User: The target is a Bacteroidota Glyoxalase/Bleomycin resistance-like N-terminal domain-containing protein: MNNIQFLALQPFIPSGSDFEKAKAFFTELGFTVNWSDGSYAGLEKDSCRFILQKYDQPQFAENLMLTIAVNDVAAFRDEVLARELPEKYGIRIGGIQSQPYGKEVNLIDPAGVCWHFVE

The starting nanobody, numbered sequentially like the target, is: EVQLVESGGGLVQAGGSLRLSCAASGFTSSRYLMTWYRQAPGKEREWVAAIMSDGRIYYADSVKGRFTISRDNSKNTVYLQMNSLKPEDTAVYYCNVKPYNALDEEDSYWGQGTQVTVSS

Predicted structure:
Amino acid sequence: MNNIQFLALQPFIPSGSDFEKAKAFFTELGFTVNWSDGSYAGLEKDSCRFILQKYDQPQFAENLMLTIAVNDVAAFRDEVLARELPEKYGIRIGGIQSQPYGKEVNLIDPAGVCWHFVE
Amino acid sequence: EVQLVESGGGLVQAGGSLRLSCAASGFTSSRYLMTWYRQAPGKEREWVAAIMSDGRIYYADSVKGRFTISRDNSKNTVYLQMNSLKPEDTAVYYCNVKPYNALDEEDSYWGQGTQVTVSS
């Protein structure tokens, strides 16, 4: 595969029951919606890209897990709380934990997907 | 109900070796982090070594080169091989397992601990 470059990876992420609300939530996290057709949306922030899919299967969402490396988990957590995202979107965010692999804060998105923000 | 049972602790002279085991039962997640912690009298609990379900391994600087973490998937057991033991390694050693989707510490599980005592 020496001459083949992989230029991006974009997983499909379920929206849960309210696709537009989920899309708005990720925009509040700083993602840009590059395109959308009402059933899918392409989202991007920095080097992170994914496709939000209008899809509501809680058992699938609970088994899907993602890690985002960030420069400052404390600042990220403070911003999520300052914007009142748990209240606005029904998401959950945990406390900061010092793990062997780094500091992390975990977030459950509107669909039930667990996002690990790791410094 | 998730249960973690540590074993293999004991009294050993400095320079000796011990092998700790952490047997897990009732744990259903296929994606997890298992961590050995230790707590000496009057000190805060500190992590020592960790192994992820994907095979990544981490060591604290104080034990690198002396301790080896490993896993036996057929027995749901994680081991900590402790070589070249020092009096400073004297502590209660705890096993912790945390599913990758755990939100907070209450979603992780702790064993009861096993005492390791290193005499000089």

Reply: Every structure here, and every gain, loss or neutral effect, is a computational estimate rather than a measurement.

User: Would a mutant with K98Y, Y100I and A102N in the binder's CDR3 outcompete the starting design, which has no reliable bound pose?

Reply: No, it is predicted to lose, so the starting design stays. The mutant has no reliable pose either, leaving no contacts to explain the drop.

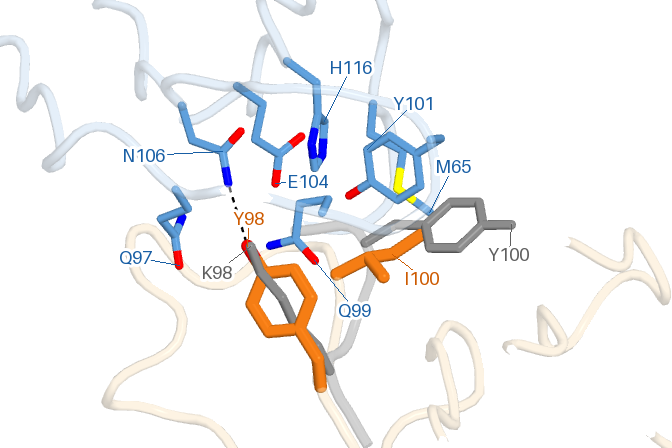
Y100I and K98Y, with old side chains gray, new ones orange, and target residues including Met65, Gln97 and His116 blue. Here and below, any dashes link polar atoms that lie close in one sampled model; the text follows the consensus of the predictions, so the two can differ.

User: Is it true that N101R alone, in the same loop, would leave binding unaffected?

Reply: No, predicted binding rises sharply, making this the best design so far. A defined pose appears, with binder Arg101 hydrogen-bonding to the backbone of target Glu62 and Gly112 and lying against Glu62 and Cys114. Arginine's reach and hydrogen-bond donors probably anchor the loop, despite the like charge of target Arg92 nearby.

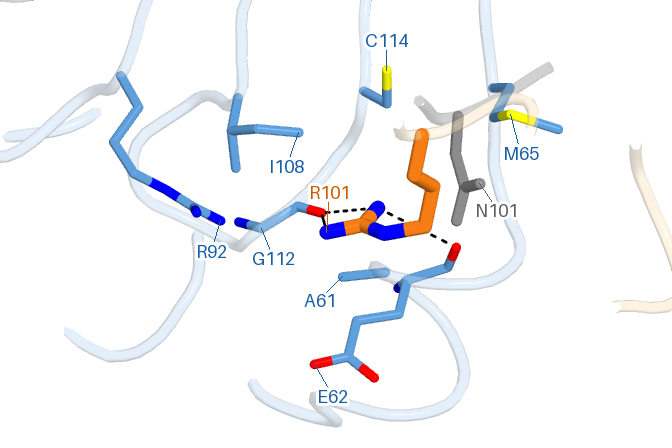
N101R with target Glu62, Arg92, Gly112 and Cys114.

User: Binder Arg31 in CDR1 touches target Asn63 and Met65 and hydrogen-bonds to the Asn63 backbone. Should I prioritize R31K?

Reply: There is no particular reason to; predicted binding is about the same, so Arg31 stays. Lysine keeps only the Met65 contact, suggesting that the hydrogen bond adds little.

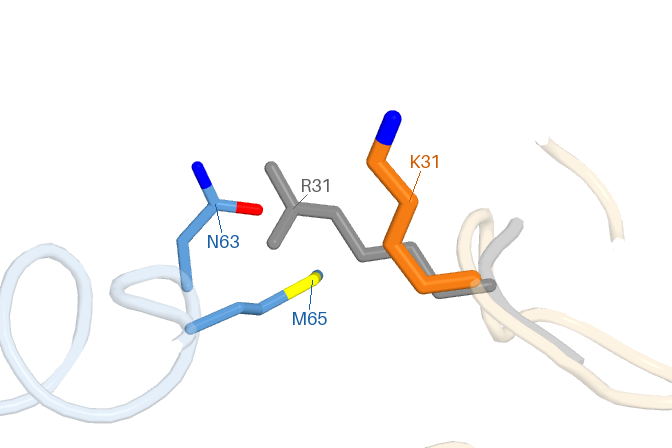
R31K with target Asn63 and Met65.

User: Binder Met52 touches target Tyr101, and binder Tyr58 touches target Pro100 and Tyr101. Binder Tyr100 meets target Met65 and His116, its backbone bonding to the latter. Would R31I, M52I, Y58F and Y100S together outcompete the best design so far?

Reply: No, the mutant is predicted to lose heavily, and it can no longer be placed reliably. Losing the aromatic at binder position 100 is a plausible cause, but these edits cannot be separated.

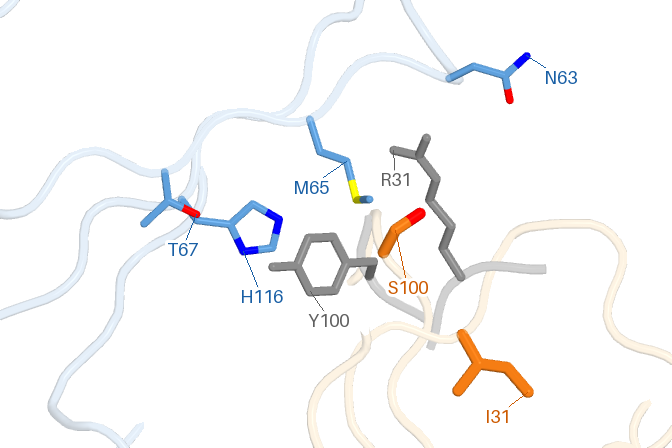
Y100S and R31I with target Asn63, Met65 and His116.

User: Binder Asp104 touches target Gly94 and bonds to the Gly95 backbone, while binder Glu105 grazes target Gln97. Would Y58G, R101Y, D104S and E105G leave binding unaffected?

Reply: No, predicted binding drops steeply, and the pose becomes uncertain. Losing binder Arg101, which established the pose, is a likely contributor, though the other edits may matter too.

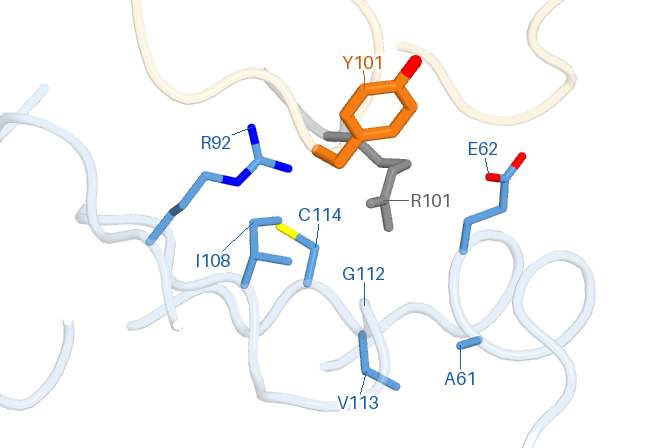
R101Y with target Glu62, Gly112 and Cys114.

User: Should I prioritize Y100W with D104N, changing the tyrosine beside target Met65 and His116 and the aspartate beside target Gly94?

Reply: Yes, predicted binding rises, and both edits are carried forward. Binder Trp100 keeps the tyrosine's contacts, adds target Leu66 and Cys114, and hydrogen-bonds to the Cys114 backbone. Binder Asn104 makes the same contacts as aspartate. The larger ring and its NH donor seem to suit this largely nonpolar patch, although removing the aspartate's charge may also help.

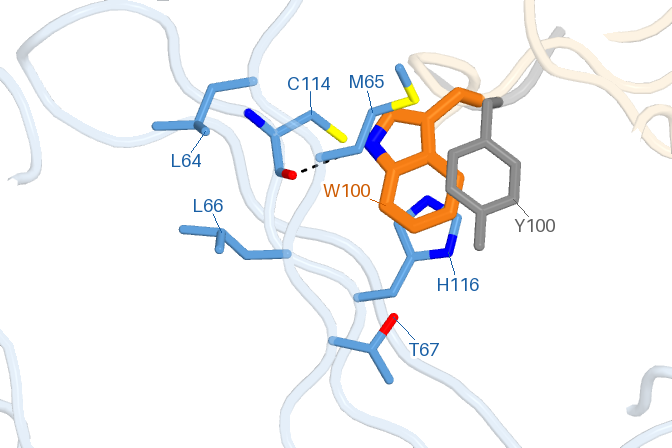
Y100W with target Met65, Leu66, Cys114 and His116.

User: Would W100H and N104E, at those same two sites, outcompete the best design so far?

Reply: No, the mutant is expected to lose. Binder His100 retains only the contact with target Met65 and its backbone bond to His116, while the new glutamate keeps asparagine's contacts. Elsewhere, a few loop contacts shift, and binder Lys98 loses its salt bridge to target Glu104. The smaller ring probably fills the patch less well, but the added charge could contribute.

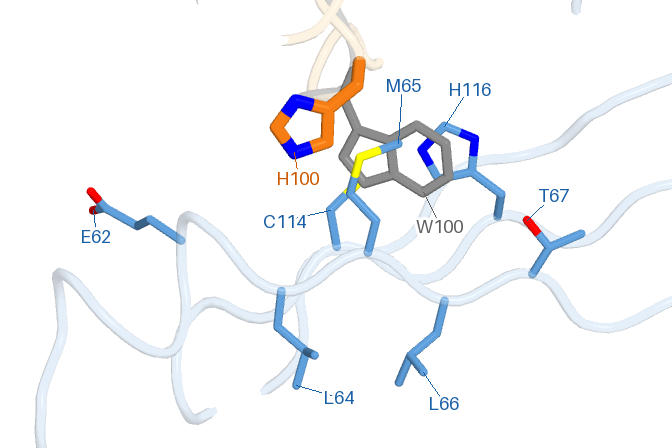
W100H with target Met65, Leu66, Cys114 and His116.

User: Binder Tyr58 in CDR2 rests on target Pro100 and Tyr101, and the backbone of binder Ala102 bonds to target Asn106. Is it true that Y58W with A102S would leave binding unaffected?

Reply: Yes, predicted binding is essentially unaffected, and neither edit is kept. Both new residues have the same partners as before, so the larger ring apparently finds nothing extra.

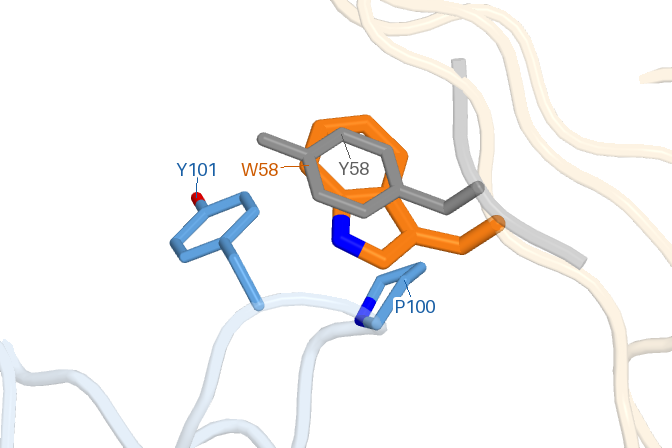
Y58W with target Pro100 and Tyr101.

User: Should I prioritize A102S alone, beside target Asn106?

Reply: Not particularly; computed binding is about level, so alanine stays. The Asn106 bond persists, as expected for one made by the binder's backbone. Binder Lys98 also gains a contact with target Gln99, without evident benefit.

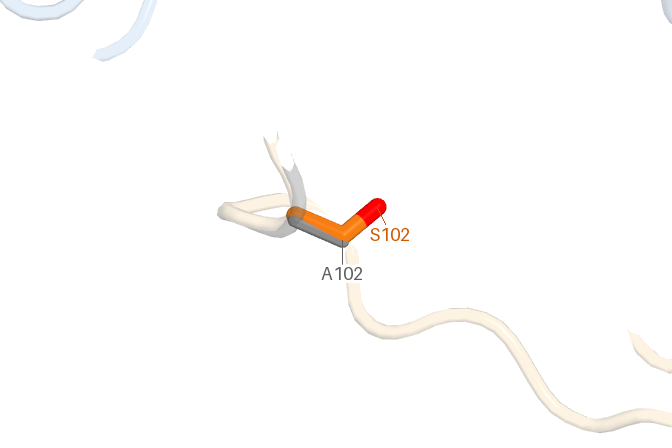
A102S, with no target residue close enough to draw.

User: Binder Trp100 covers the patch around target Met65, and binder Arg101 bonds to the backbone of target Glu62 and Gly112. Would W100H with R101G outcompete the best design so far?

Reply: No, it is predicted to lose by a wide margin, and no dependable pose remains. Shrinking both neighbors probably removes the loop's main anchors.

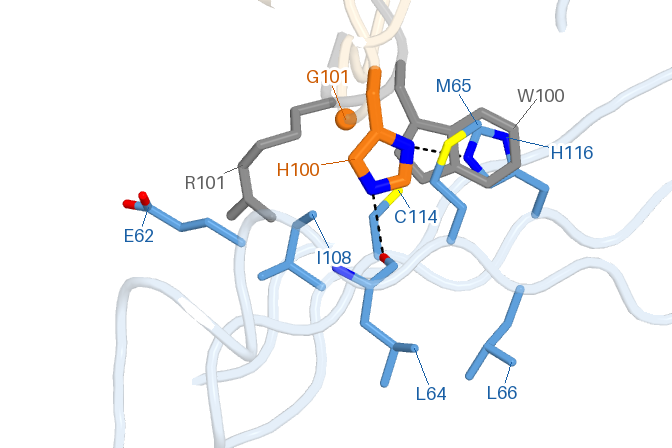
W100H and R101G with target Glu62, Met65, Cys114 and His116.

User: Binder Ser30 grazes target Asn63 and Met65, and binder Lys98 bonds to target Gln97 and pairs with target Glu104. Would S30N and K98Q, plus M52R and Y58W beside target Tyr101, leave binding unaffected?

Reply: No, predicted binding rises, and all four edits are kept. Binder Gln98 gives up the salt bridge but hydrogen-bonds to target Gln97 and Gln99. On the binder, Asn30 has no lasting contact, Arg52 only brushes target Tyr101, and Trp58 keeps the tyrosine's partners. Pairing amide with amide may explain the gain, but K98Q is not tested alone.

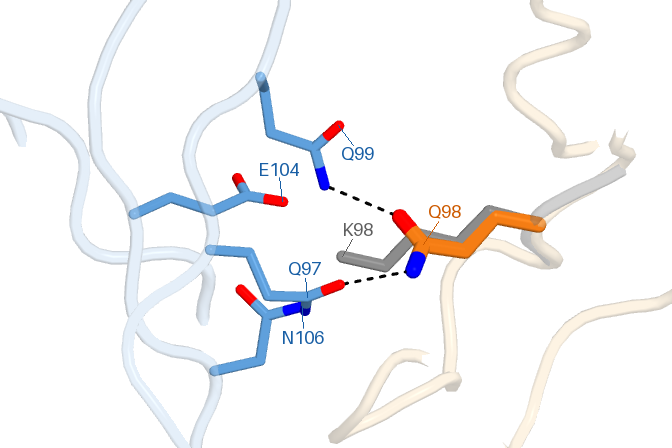
K98Q with target Gln97, Gln99, Glu104 and Asn106.

User: Should I prioritize R52M, reverting the arginine that brushes target Tyr101?

Reply: There is no particular reason to; modelled binding is about the same, so arginine stays. Methionine touches Tyr101 just as lightly, suggesting that M52R contributes little to the preceding gain.

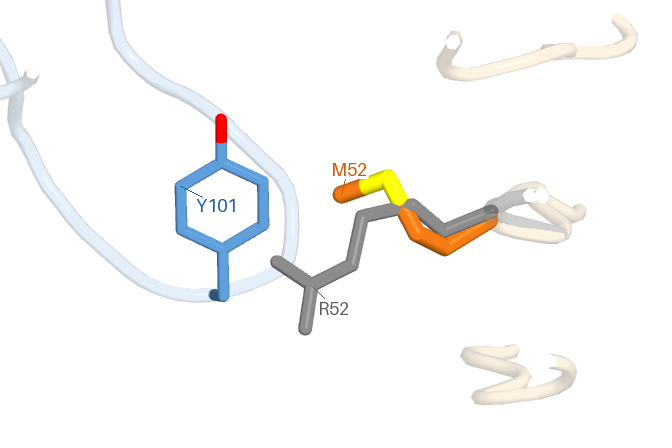
R52M with target Tyr101.

User: Binder Arg31 now bonds to the backbone of target Glu62 and Asn63 and touches Asn63 and Met65. Binder Ala50 meets target Pro100, while binder Ser53 has no regular partner. Would R31K, A50T and S53G outcompete the best design so far?

Reply: Yes, the mutant is predicted to win, and all three edits are carried forward. Binder Thr50 still meets target Pro100, and neither Lys31 nor Gly53 holds on to the target. However, binder Asn30 and Tyr32 now reach target Met65, with Tyr32 also touching target His116. CDR1 may settle into a better fit, though no single edit can be credited.

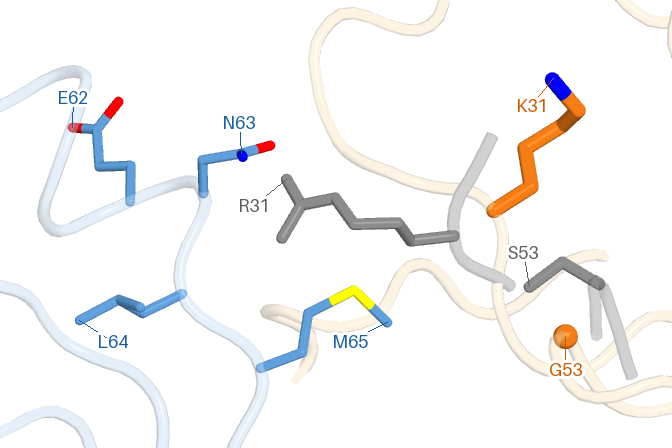
R31K and S53G with target Glu62, Asn63, Leu64 and Met65.

User: Is it true that T50A, W100H, R101G and N104E would leave binding unaffected? The current residues contact target Pro100, the Met65 patch, Glu62 and Gly112, and Gly95, respectively.

Reply: No, predicted binding falls sharply. Binder His100 finds hydrogen bonds to target Leu64 and His116 but loses Leu66 and Cys114. Binder Gly101 only skims the surface, and the new CDR1 contacts disappear. Binder positions 50 and 104 keep their partners, so the losses at 100 and 101 are the likelier cause.

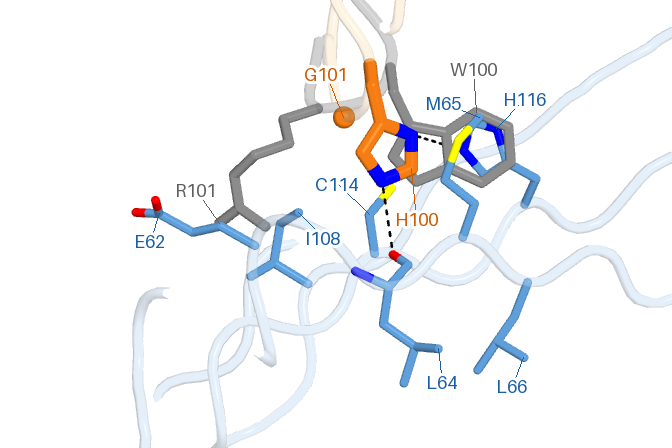
W100H and R101G with target Glu62, Leu64, Leu66, Cys114 and His116.

User: Binder Arg52 now lies against target Tyr101, and binder Trp100 still covers the Met65 patch. Should I prioritize R52Y with W100A?

Reply: No, deprioritize it; computed binding is far weaker. Binder Ala100 reaches only target Met65, binder Tyr52 grazes target Tyr101, and binder Asn30 and Tyr32 lose their contacts. Emptying the space that tryptophan fills is probably the main cost, though R52Y may add to it.

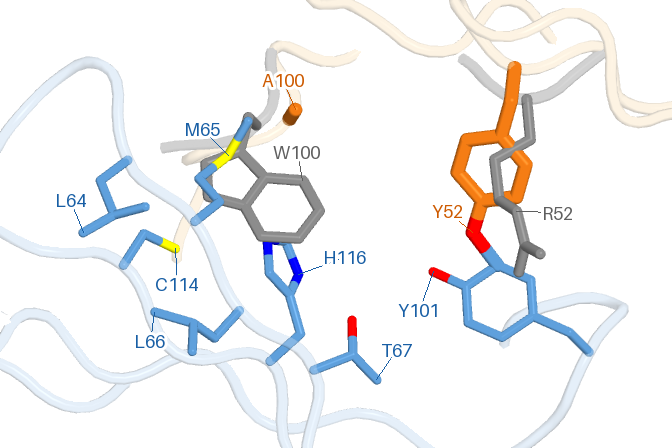
W100A and R52Y with target Met65, Leu66, Tyr101, Cys114 and His116.

User: Binder Ala102 bonds through its backbone to target Asn106, and binder Asn104 bonds to the target's Gly95 backbone. Would A102F with N104W outcompete the best design so far?

Reply: No, it is expected to lose heavily. Binder Phe102 keeps the backbone bond and adds contacts with target Gln97 and Glu104. Binder Trp104 lies on target Gly94 and Gly95 without the hydrogen bond, and binder Asn30 and Tyr32 again disengage. The bulky rings may suit this polar surface poorly and shift the binder.

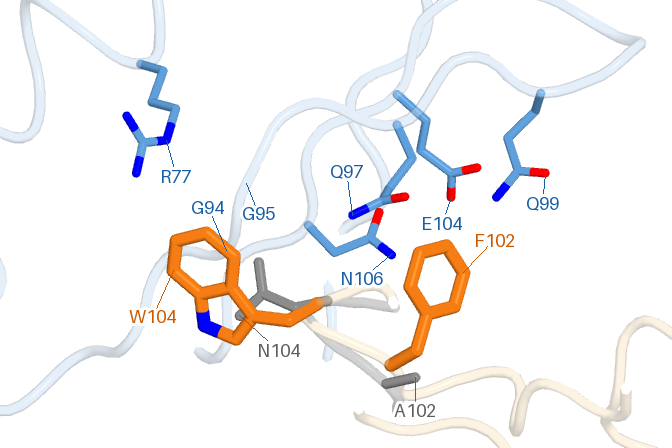
N104W and A102F with target Gly94, Gly95, Gln97, Glu104 and Asn106.

User: Binder Tyr32 touches target Met65 and His116, and binder Trp58 rests on target Pro100 and Tyr101. Would Y32E with W58G leave binding unaffected?

Reply: No, predicted binding drops steeply. Neither replacement stays in contact with the target, and binder Leu33 also loses target Tyr101. Stripping aromatic packing from two patches probably explains it, though each edit's share is unknown.

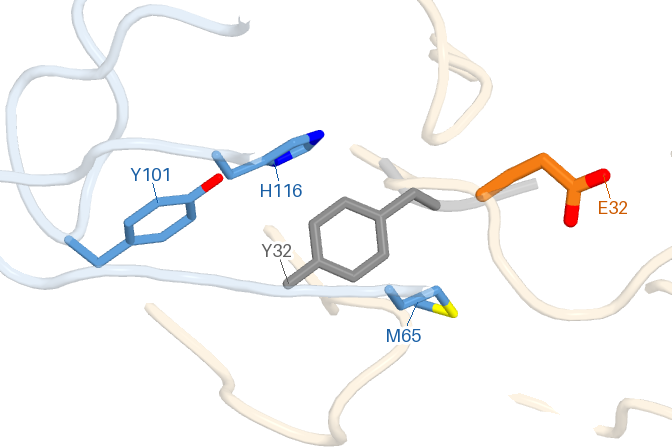
Y32E with target Met65, Tyr101 and His116.

User: Which design is best overall, and what does this target want from a binder?

Reply: The best carries S30N, R31K, A50T, M52R, S53G, Y58W, K98Q, Y100W, N101R and D104N. It has a confidently modelled interface and is predicted to bind far better than the start: EVQLVESGGGLVQAGGSLRLSCAASGFTSNKYLMTWYRQAPGKEREWVATIRGDGRIWYADSVKGRFTISRDNSKNTVYLQMNSLKPEDTAVYYCNVQPWRALNEEDSYWGQGTQVTVSS

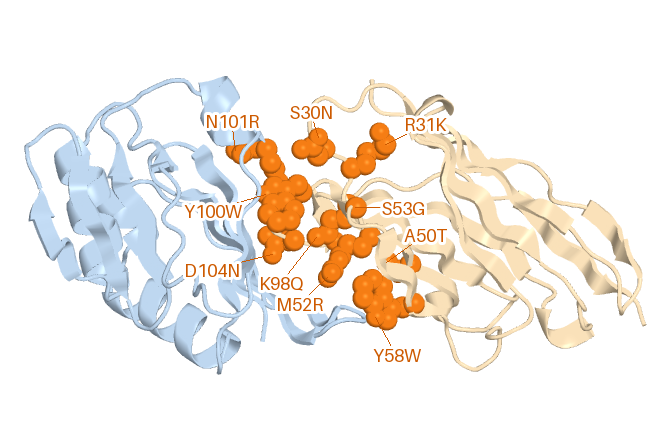
The final complex, with the target pale blue, the binder pale orange and side chains that differ from the start as orange spheres.

The predictions favor an interface built around binder Arg101 and Trp100. Arginine, the only edit to help in isolation, reaches the target backbone at Gly112, while tryptophan covers target Met65, Leu66, Cys114 and His116. Nearby, neutral amides at binder 98 and 104 bond to target Gln97 and Gly95, a small residue suffices at binder 102, and binder Leu103 lies against target Arg92 and Asn106 through Ile108.

Aromatics appear to provide support, with binder Tyr32 on target Met65 and His116, and binder Trp47 and Trp58 on target Pro100. Tyrosine seems to serve equally at binder 58, as does methionine at 52.

The predictions disfavor mutants that shrink binder 100, replace Arg101, put bulky rings at both 102 and 104, or remove the rings at both 32 and 58, although each warning rests on combined edits.